A serine in an Asp-Ser-Leu motif is the landmark of this site, on a phosphopantetheine-binding protein from Streptomyces aureocirculatus. In carrier proteins, such a serine typically holds the phosphopantetheine arm.

The target sequence: GAARAYVPPSTPQEQQLCDLVAQVLKVERVGMSDDFFDLGGDSLLATRLASRIGKTLGAGVPIRAVFEADDIAALARTVRNASSTRRPKLRRISRSAPTG

The starting binder, a two-helix miniprotein of 81 residues: NEEKLKELKEELEMLEENFDGGFEDLMQYEREFDEVSKSPPSKESEAELKELRRKIAFFADLLKTLRKKIKETRKEIKALQ

This is the structural model for those sequences.
């Protein structure tokens, strides 16, 4: 597709995400309006990106979210939401109690 | 343009369903590839990995196509609203 104008990241988290995407795709620079798959992303690289987001940004982002993001800005919103949501510890689920 | 909007929303739903199914298939084949890769190499496991790699490539390409169409369809819907 046609190249989009470069839109720089606005926050440190957005900068970190753009840097990770650039590293995974082995490109010099990634902007917020770029599409991961237009830049040469594929399913393997999406898996790798999701793993690196988890390790580097502390955000548990499912691989599906990388596929569904129209651009890096959409992915950044997912990353922000995931990093602000504390992953609940496994609650003990009473096997004998009905919900009520 | 209520008729056009309805048609686009129906197309979007169909595309999203196809994407969901294809995504599940892709993830399953990638899991199978990972599991077979942990086994000691053999003529049979190498043949299986080759076949799984082919299936993964097929579904990855399909998902990229569907993703692009979904993105375009959502833009058309937004433009009519």
């Amino acid at each position: 597709g046609a190249a989009r104008a470069y839109v720089p990241p606005s926050t440190p988290q957005e900068q970190q995400l753009c840097d990770l995407v650039a590293q995974v795709l082995k490109v010099e620079r990634v902007g917020m309006s770029d599409d991961f798959f237009d830049l040469g992303g594929d399913s393997l690289l999406a898996t790798r990106l999701a793993s690196r987001i988890g390790k580097t940004l502390g955000a548990g982002v499912p691989i599906r979210a990388v596929f569904e993001a129209d651009d890096i800005a959409a992915l950044a919103r997912t990353v922000r939401n995931a990093s602000s949501t504390r992953r609940p510890k496994l609650r003990r689920i009473s096997r004998s109690a009905p919900t009520g | 343009n209520e008729e056009k909007l309805k048609e686009l929303k129906e197309e979007l739903e169909m595309l999203e369903e196809n994407f969901d199914g294809g995504f599940e298939d892709l993830m399953q084949y990638e899991r199978e590839f990972d599991e077979v890769s942990k086994s000691p190499p053999s003529k049979e496991s190498e043949a299986e990995l080759k076949e799984l790699r082919r299936k993964i490539a097929f579904f990855a390409d399909l998902l990229k196509t569907l993703r692009k169409k979904i993105k375009e369809t959502r833009k058309e819907i937004k433009a009519l609203q």

Every structure and effect here comes from computer prediction, and none is measured. Each round mutates the best design so far and is compared with it. We begin with the starting binder, which has no reliable placement on the target.

Round 1. Can you say whether binder aspartate 20 to tryptophan, with arginine 74 to glutamate, raises predicted binding?

Result: It doesn't; it lowers it. The first helix trades an acid for a bulky ring, and the second has a charge reversed. Neither design docks reliably, so contacts cannot tell us why.

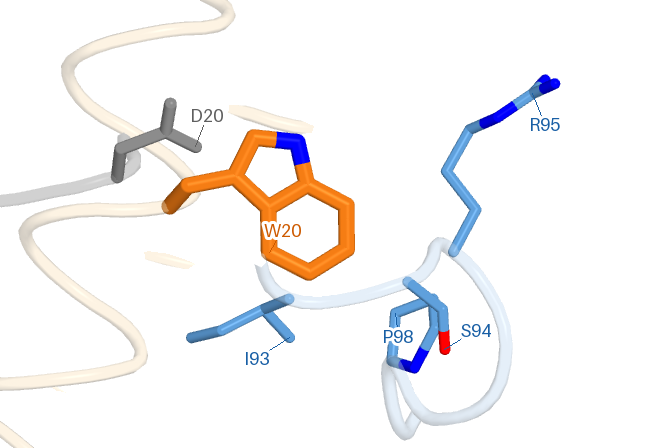
Aspartate 20 to tryptophan near target Ile93, Ser94, Arg95 and Pro98, with the old binder overlaid on the new pose (old side chain gray, new orange, target blue). Throughout, dashed lines are the polar contacts of just the one model drawn; some don't hold up in repeat predictions, and the text doesn't count them.

Round 2. What happens to binding with lysine 64 to arginine, in the second helix?

Result: It likely goes down. The positive charge stays, spread over a broader group, and the binder's position remains uncertain.

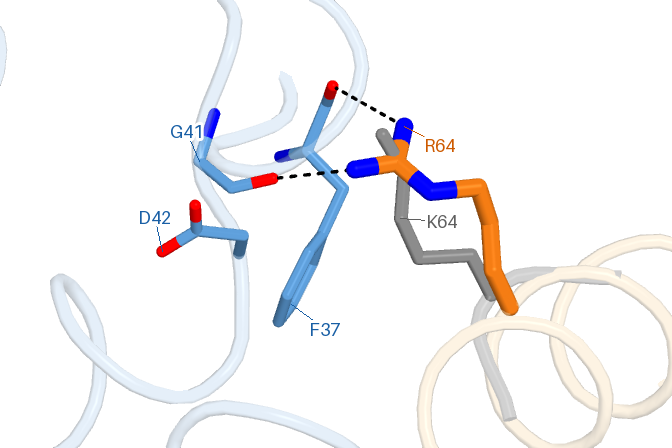
Lysine 64 to arginine, with target Phe37, Gly41 and Asp42.

Round 3. Claim: leucine 63 to valine, with lysine 71 to isoleucine, makes a better binder. Agree or disagree?

Result: Disagree; it is predicted to bind worse. Both newcomers are beta-branched, which may suit the second helix poorly, but we have no trustworthy contacts to consult.

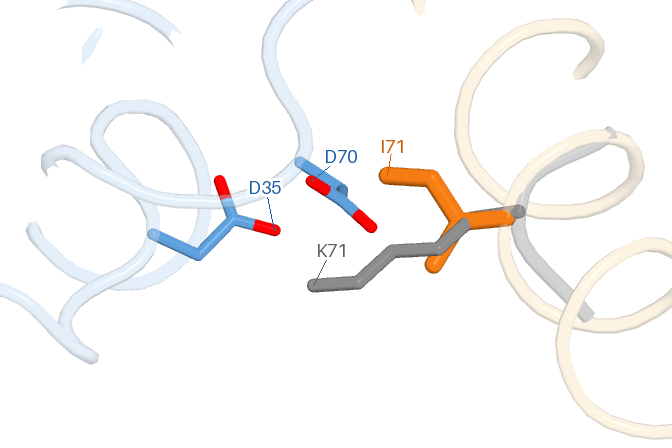
Lysine 71 to isoleucine, with target Asp35 and Asp70.

Round 4. Does phenylalanine 19 to tryptophan, in the first helix, raise binding?

Result: It doesn't; predicted binding falls. The larger ring offers more surface, yet brings no settled pose.

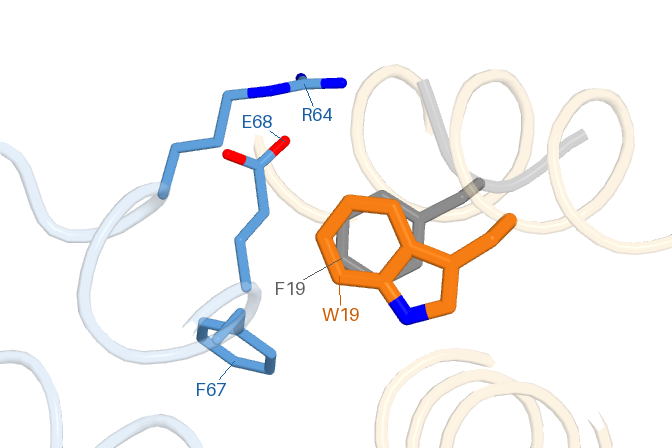
Phenylalanine 19 to tryptophan, with target Arg64, Phe67 and Glu68.

Round 5. What happens with methionine 27 to lysine, also in the first helix?

Result: Binding likely goes down. A flexible, greasy side chain becomes a charged one, and the docking stays unresolved.

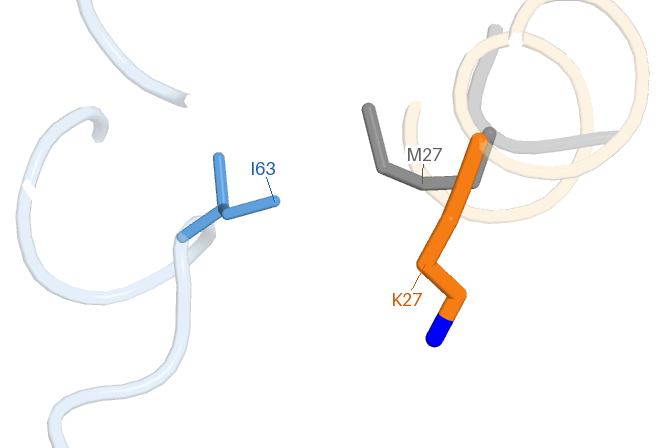
Methionine 27 to lysine, with target Ile63.

Round 6. Claim: lysine 64 to arginine, with arginine 67 to glutamine, improves binding. Agree or disagree?

Result: Disagree; the modelled binding is weaker. The second helix loses a positive charge. Arginine at 64 already fares worse alone, so we cannot single out the glutamine.

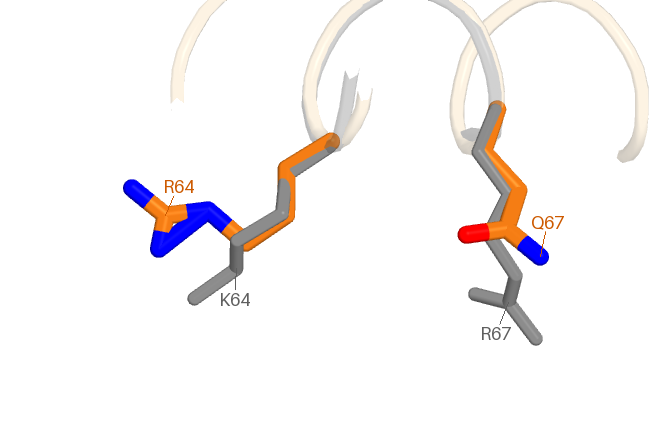
Lysine 64 to arginine and arginine 67 to glutamine, with the old binder overlaid on the new pose and no target residue in range.

Round 7. Can you say whether lysine 64 to valine, with arginine 67 to leucine, raises binding?

Result: It doesn't; the prediction drops. Making these same positions hydrophobic removes their charges and side-chain hydrogen bonding without producing a credible complex.

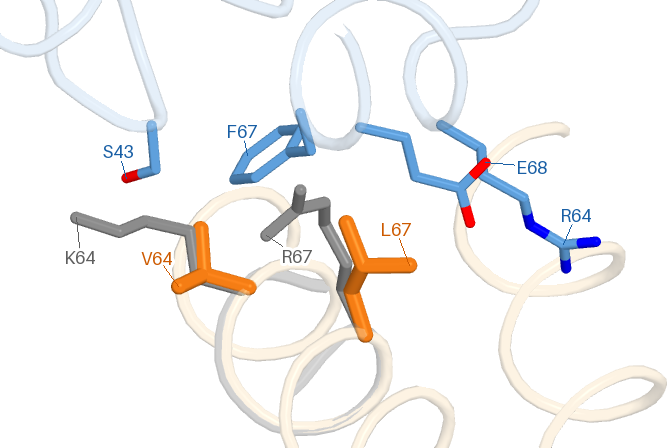
Lysine 64 to valine and arginine 67 to leucine near target Ser43, Arg64, Phe67 and Glu68, with the old binder overlaid on the new pose.

Round 8. What does phenylalanine 23 to tyrosine, in the first helix, do to binding?

Result: It likely lowers it. The only addition is a hydroxyl, which can be costly to bury, though the uncertain pose leaves that a guess.

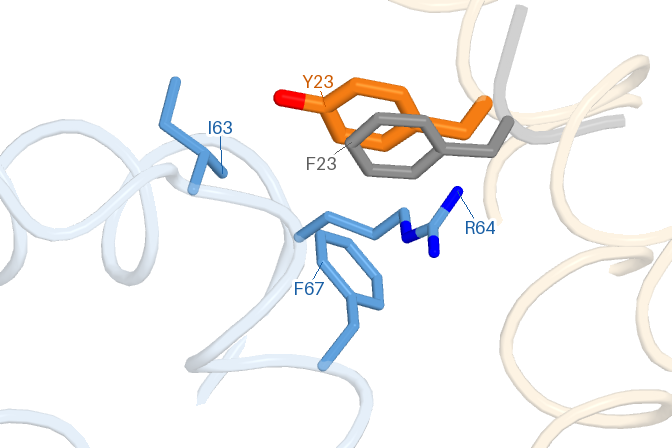
Phenylalanine 23 to tyrosine, with target Ile63, Arg64 and Phe67.

Round 9. Claim: methionine 27 to isoleucine makes a better binder. Agree or disagree?

Result: Disagree; it is expected to bind worse. Both lysine and the hydrophobic isoleucine trail methionine, so polarity alone seems an incomplete explanation.

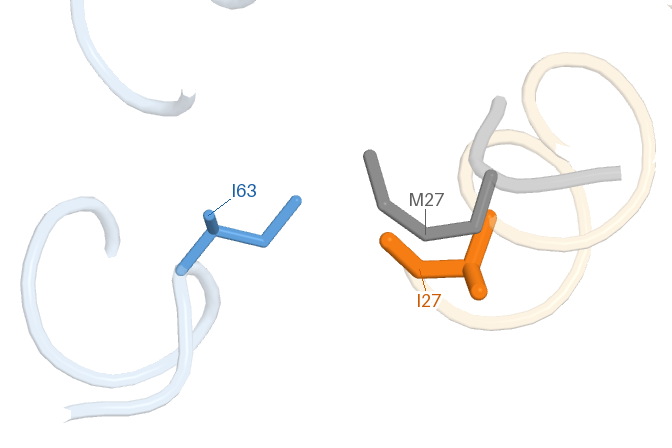
Methionine 27 to isoleucine, with target Ile63.

Round 10. Does aspartate 20 to tyrosine, with alanine 60 to glutamine, raise binding?

Result: It doesn't; computed binding declines. Each helix gains bulk, and without a dependable pose the two effects stay unexplained.

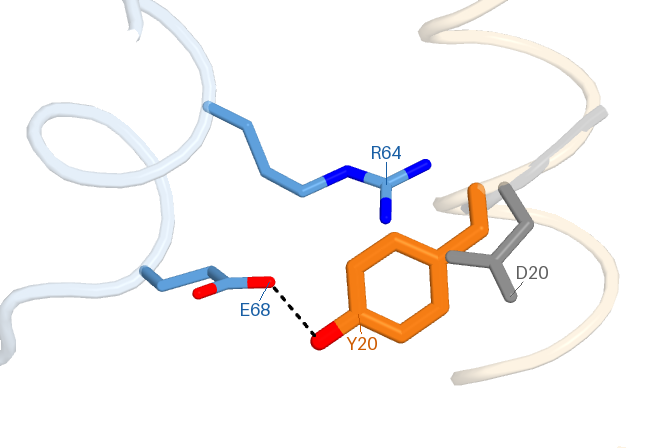
Aspartate 20 to tyrosine, with target Arg64 and Glu68.

Round 11. What happens with phenylalanine 23 to tyrosine plus glutamate 30 to glutamine?

Result: Predicted binding probably goes down, though this call is less certain. Neutralizing an acid farther along the first helix does not give the tyrosine variant a clear placement.

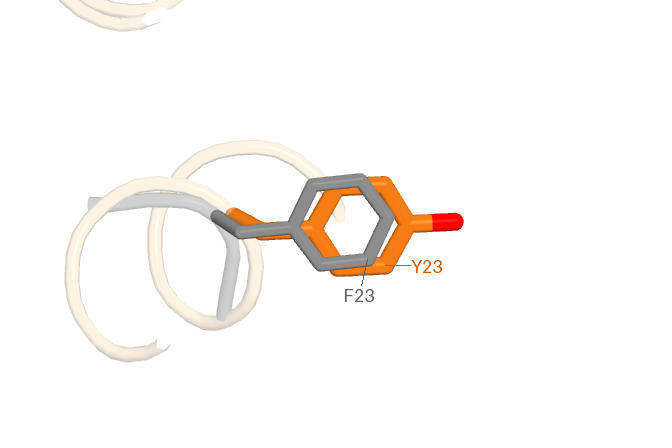
Phenylalanine 23 to tyrosine, with the old binder overlaid on the new pose and no target residue in range.

Round 12. Claim: phenylalanine 19 to lysine improves binding. Agree or disagree?

Result: Disagree; it binds worse in the prediction. A charged chain, like the larger ring earlier, trails phenylalanine, with no reliable contacts to show why.

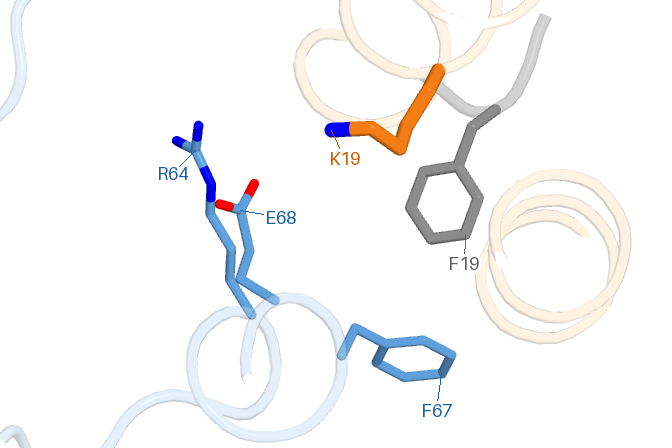
Phenylalanine 19 to lysine, with target Arg64, Phe67 and Glu68.

Round 13. Can you say whether phenylalanine 19 to leucine, with aspartate 20 to serine, raises binding?

Result: It doesn't; modelled binding falls. The first helix gives up a ring and a charge and still finds no definite seat. None of the mutations up to here is kept.

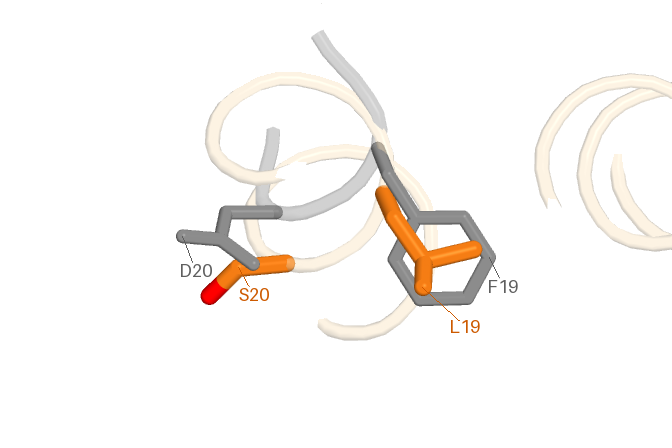
Phenylalanine 19 to leucine and aspartate 20 to serine, with the old binder overlaid on the new pose and no target residue in range.

Round 14. What happens to binding with leucine 26 to phenylalanine, in the first helix?

Result: It likely goes up, and by a lot. With leucine there is no reliable pose; now there is one, with binder Phe26 resting against target Ser43, the landmark serine, and Leu44. A broad, rigid ring plausibly covers this uncharged patch more fully and anchors the binder. This becomes the best design so far.

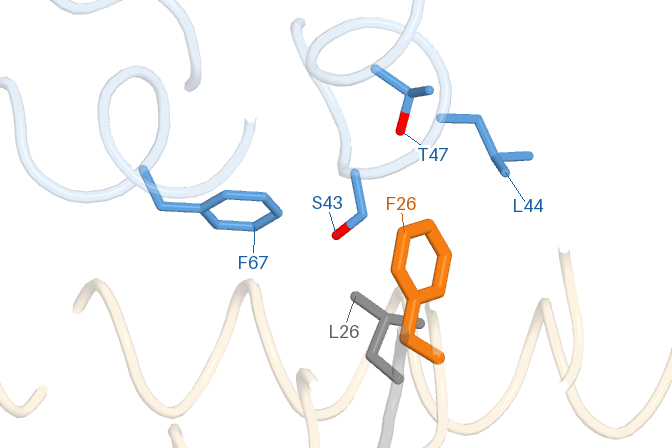
Leucine 26 to phenylalanine, with target Ser43, Leu44, Thr47 and Phe67.

Round 15. Claim: glutamate 44 to alanine, with lysine 64 to glutamine, both in the second helix, makes a better binder. Agree or disagree?

Result: Agree; it is predicted to bind better. Binder position 44 makes no lasting contact with the target before or after. Binder Lys64 lies against target Phe37 and hydrogen-bonds to the backbone of Gly41. Gln64 keeps Phe37, adds packing against Asp42, and hydrogen-bonds instead to the backbone and side chain of Ser43.

An amide can both donate and accept hydrogen bonds, which may suit the start of a target helix, where backbone NH groups are exposed. The mutations arrive together, so glutamine's role is an inference. Both are carried forward.

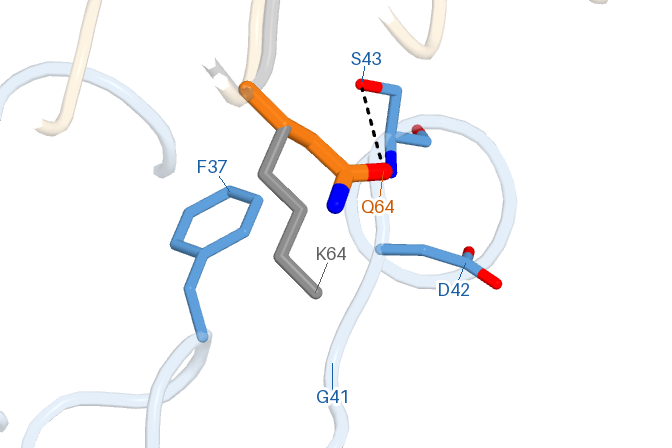
Lysine 64 to glutamine, with target Phe37, Gly41, Asp42 and Ser43.

Round 16. Does aspartate 20 to valine raise binding?

Result: It doesn't; predicted binding goes down. Binder Asp20 forms a salt bridge with target Arg64, which valine only grazes. Binder Phe19 also loses its packing against that arginine, suggesting that the acid holds it in place for the neighboring ring. Aspartate stays.

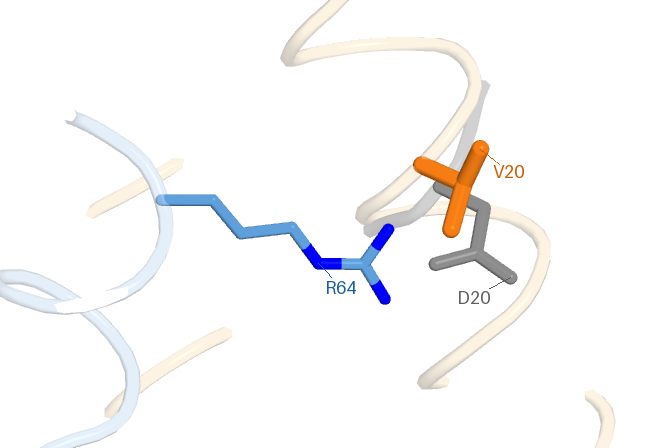
Aspartate 20 to valine, with target Arg64.

Round 17. What happens with lysine 6 to arginine plus glutamate 30 to methionine, both in the first helix?

Result: Binding likely goes up sharply. Neither residue at binder position 6 steadily touches the target. Binder Glu30 only brushes target Leu44 and Thr47, whereas Met30 packs against Leu44. A nonpolar chain is a natural partner for leucine and may extend the patch begun by binder Phe26, although no round tests it alone. Both mutations join the best design so far.

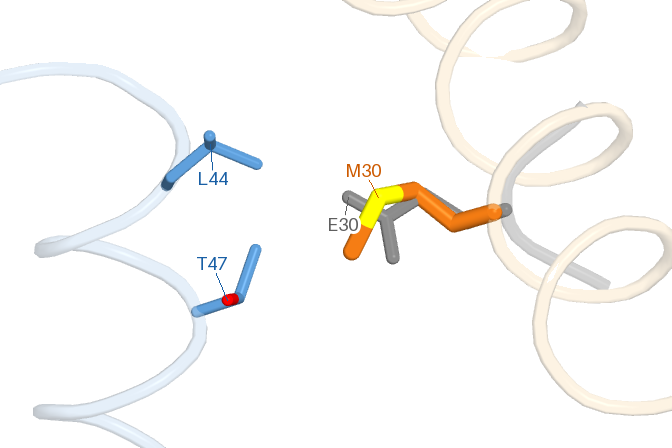
Glutamate 30 to methionine, with target Leu44 and Thr47.

Round 18. Claim: phenylalanine 23 to serine improves binding. Agree or disagree?

Result: Disagree; it is predicted to bind far worse. Binder Phe23 nestles against target Ile63, Arg64 and Phe67, and with serine the binder no longer docks reliably. Since tyrosine also fares worse in the starting binder, this spot seems to favor a large, wholly nonpolar ring. Phenylalanine stays.

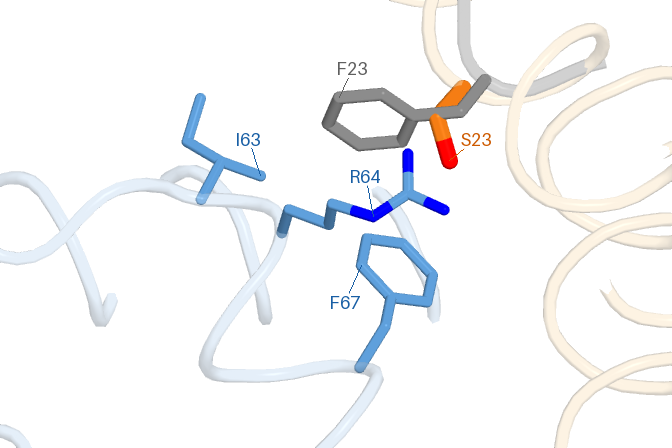
Phenylalanine 23 to serine, with the variant overlaid on the earlier pose beside target Ile63, Arg64 and Phe67.

Round 19. Can you say whether phenylalanine 19 to tyrosine, with aspartate 20 to leucine, raises binding?

Result: It doesn't; predicted binding drops steeply. Beforehand, binder Phe19 lies against target Arg64 and Phe67 while Asp20 pairs with the arginine. Afterward, no dependable pose remains. Losing the salt bridge probably contributes, as with valine, but we cannot divide the cost between the mutations. Neither is kept.

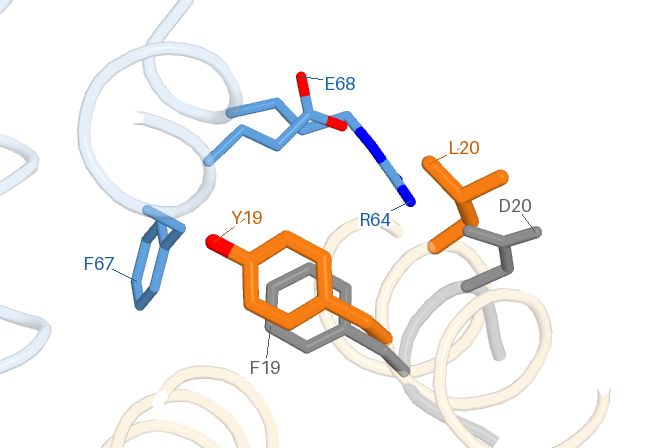
Phenylalanine 19 to tyrosine and aspartate 20 to leucine, with the variant overlaid on the earlier pose beside target Arg64, Phe67 and Glu68.

The best design overall comes from round 17 and carries Arg6, Phe26, Met30, Ala44 and Gln64. It has a confidently modelled interface and is predicted to bind far better than the start.

Its sequence: NEEKLRELKEELEMLEENFDGGFEDFMQYMREFDEVSKSPPSKASEAELKELRRKIAFFADLLQTLRKKIKETRKEIKALQ

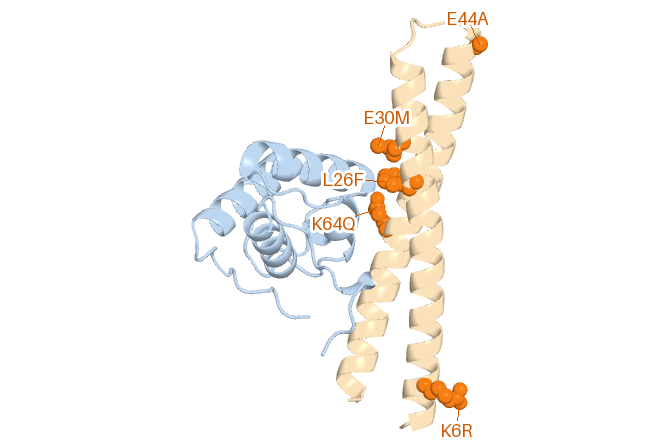
The final complex, with the target pale blue, the binder pale orange and the mutated side chains as orange spheres.

So what does this target want? The predictions favor a nonpolar stripe along the binder's first helix: Phe19 on target Arg64 and Phe67, Phe23 on those and Ile63, Phe26 on Ser43, Leu44 and Thr47, Met27 on Ile63, and Met30 on Leu44. Beside the stripe, they favor an acid at binder position 20 to pair with target Arg64.

The second helix supplies mostly polar partners. The backbone of binder Ala60 hydrogen-bonds to target Ser43, while Gln64 bonds to that serine's backbone and lies against Phe37 and Asp42. Binder Leu63 adds packing on target Phe67. Binder Arg67 and Lys71 both form salt bridges with target Asp35; the arginine also rests on Phe37 and Phe67 and bonds to the backbone of Phe67 and Ala69, while the lysine lies along Asp70 and bonds to its backbone. Long, basic side chains appear to suit this acidic edge, though neither is tested alone.

The predictions argue most clearly against shrinking the ring at binder position 23, removing the acid at 20, or leaving leucine at 26. More tentatively, since the evidence comes from uncertain poses or paired mutations, they discourage replacing Phe19 or Met27, adding a hydroxyl to Phe23, or stripping the positive charges from 67 and 71.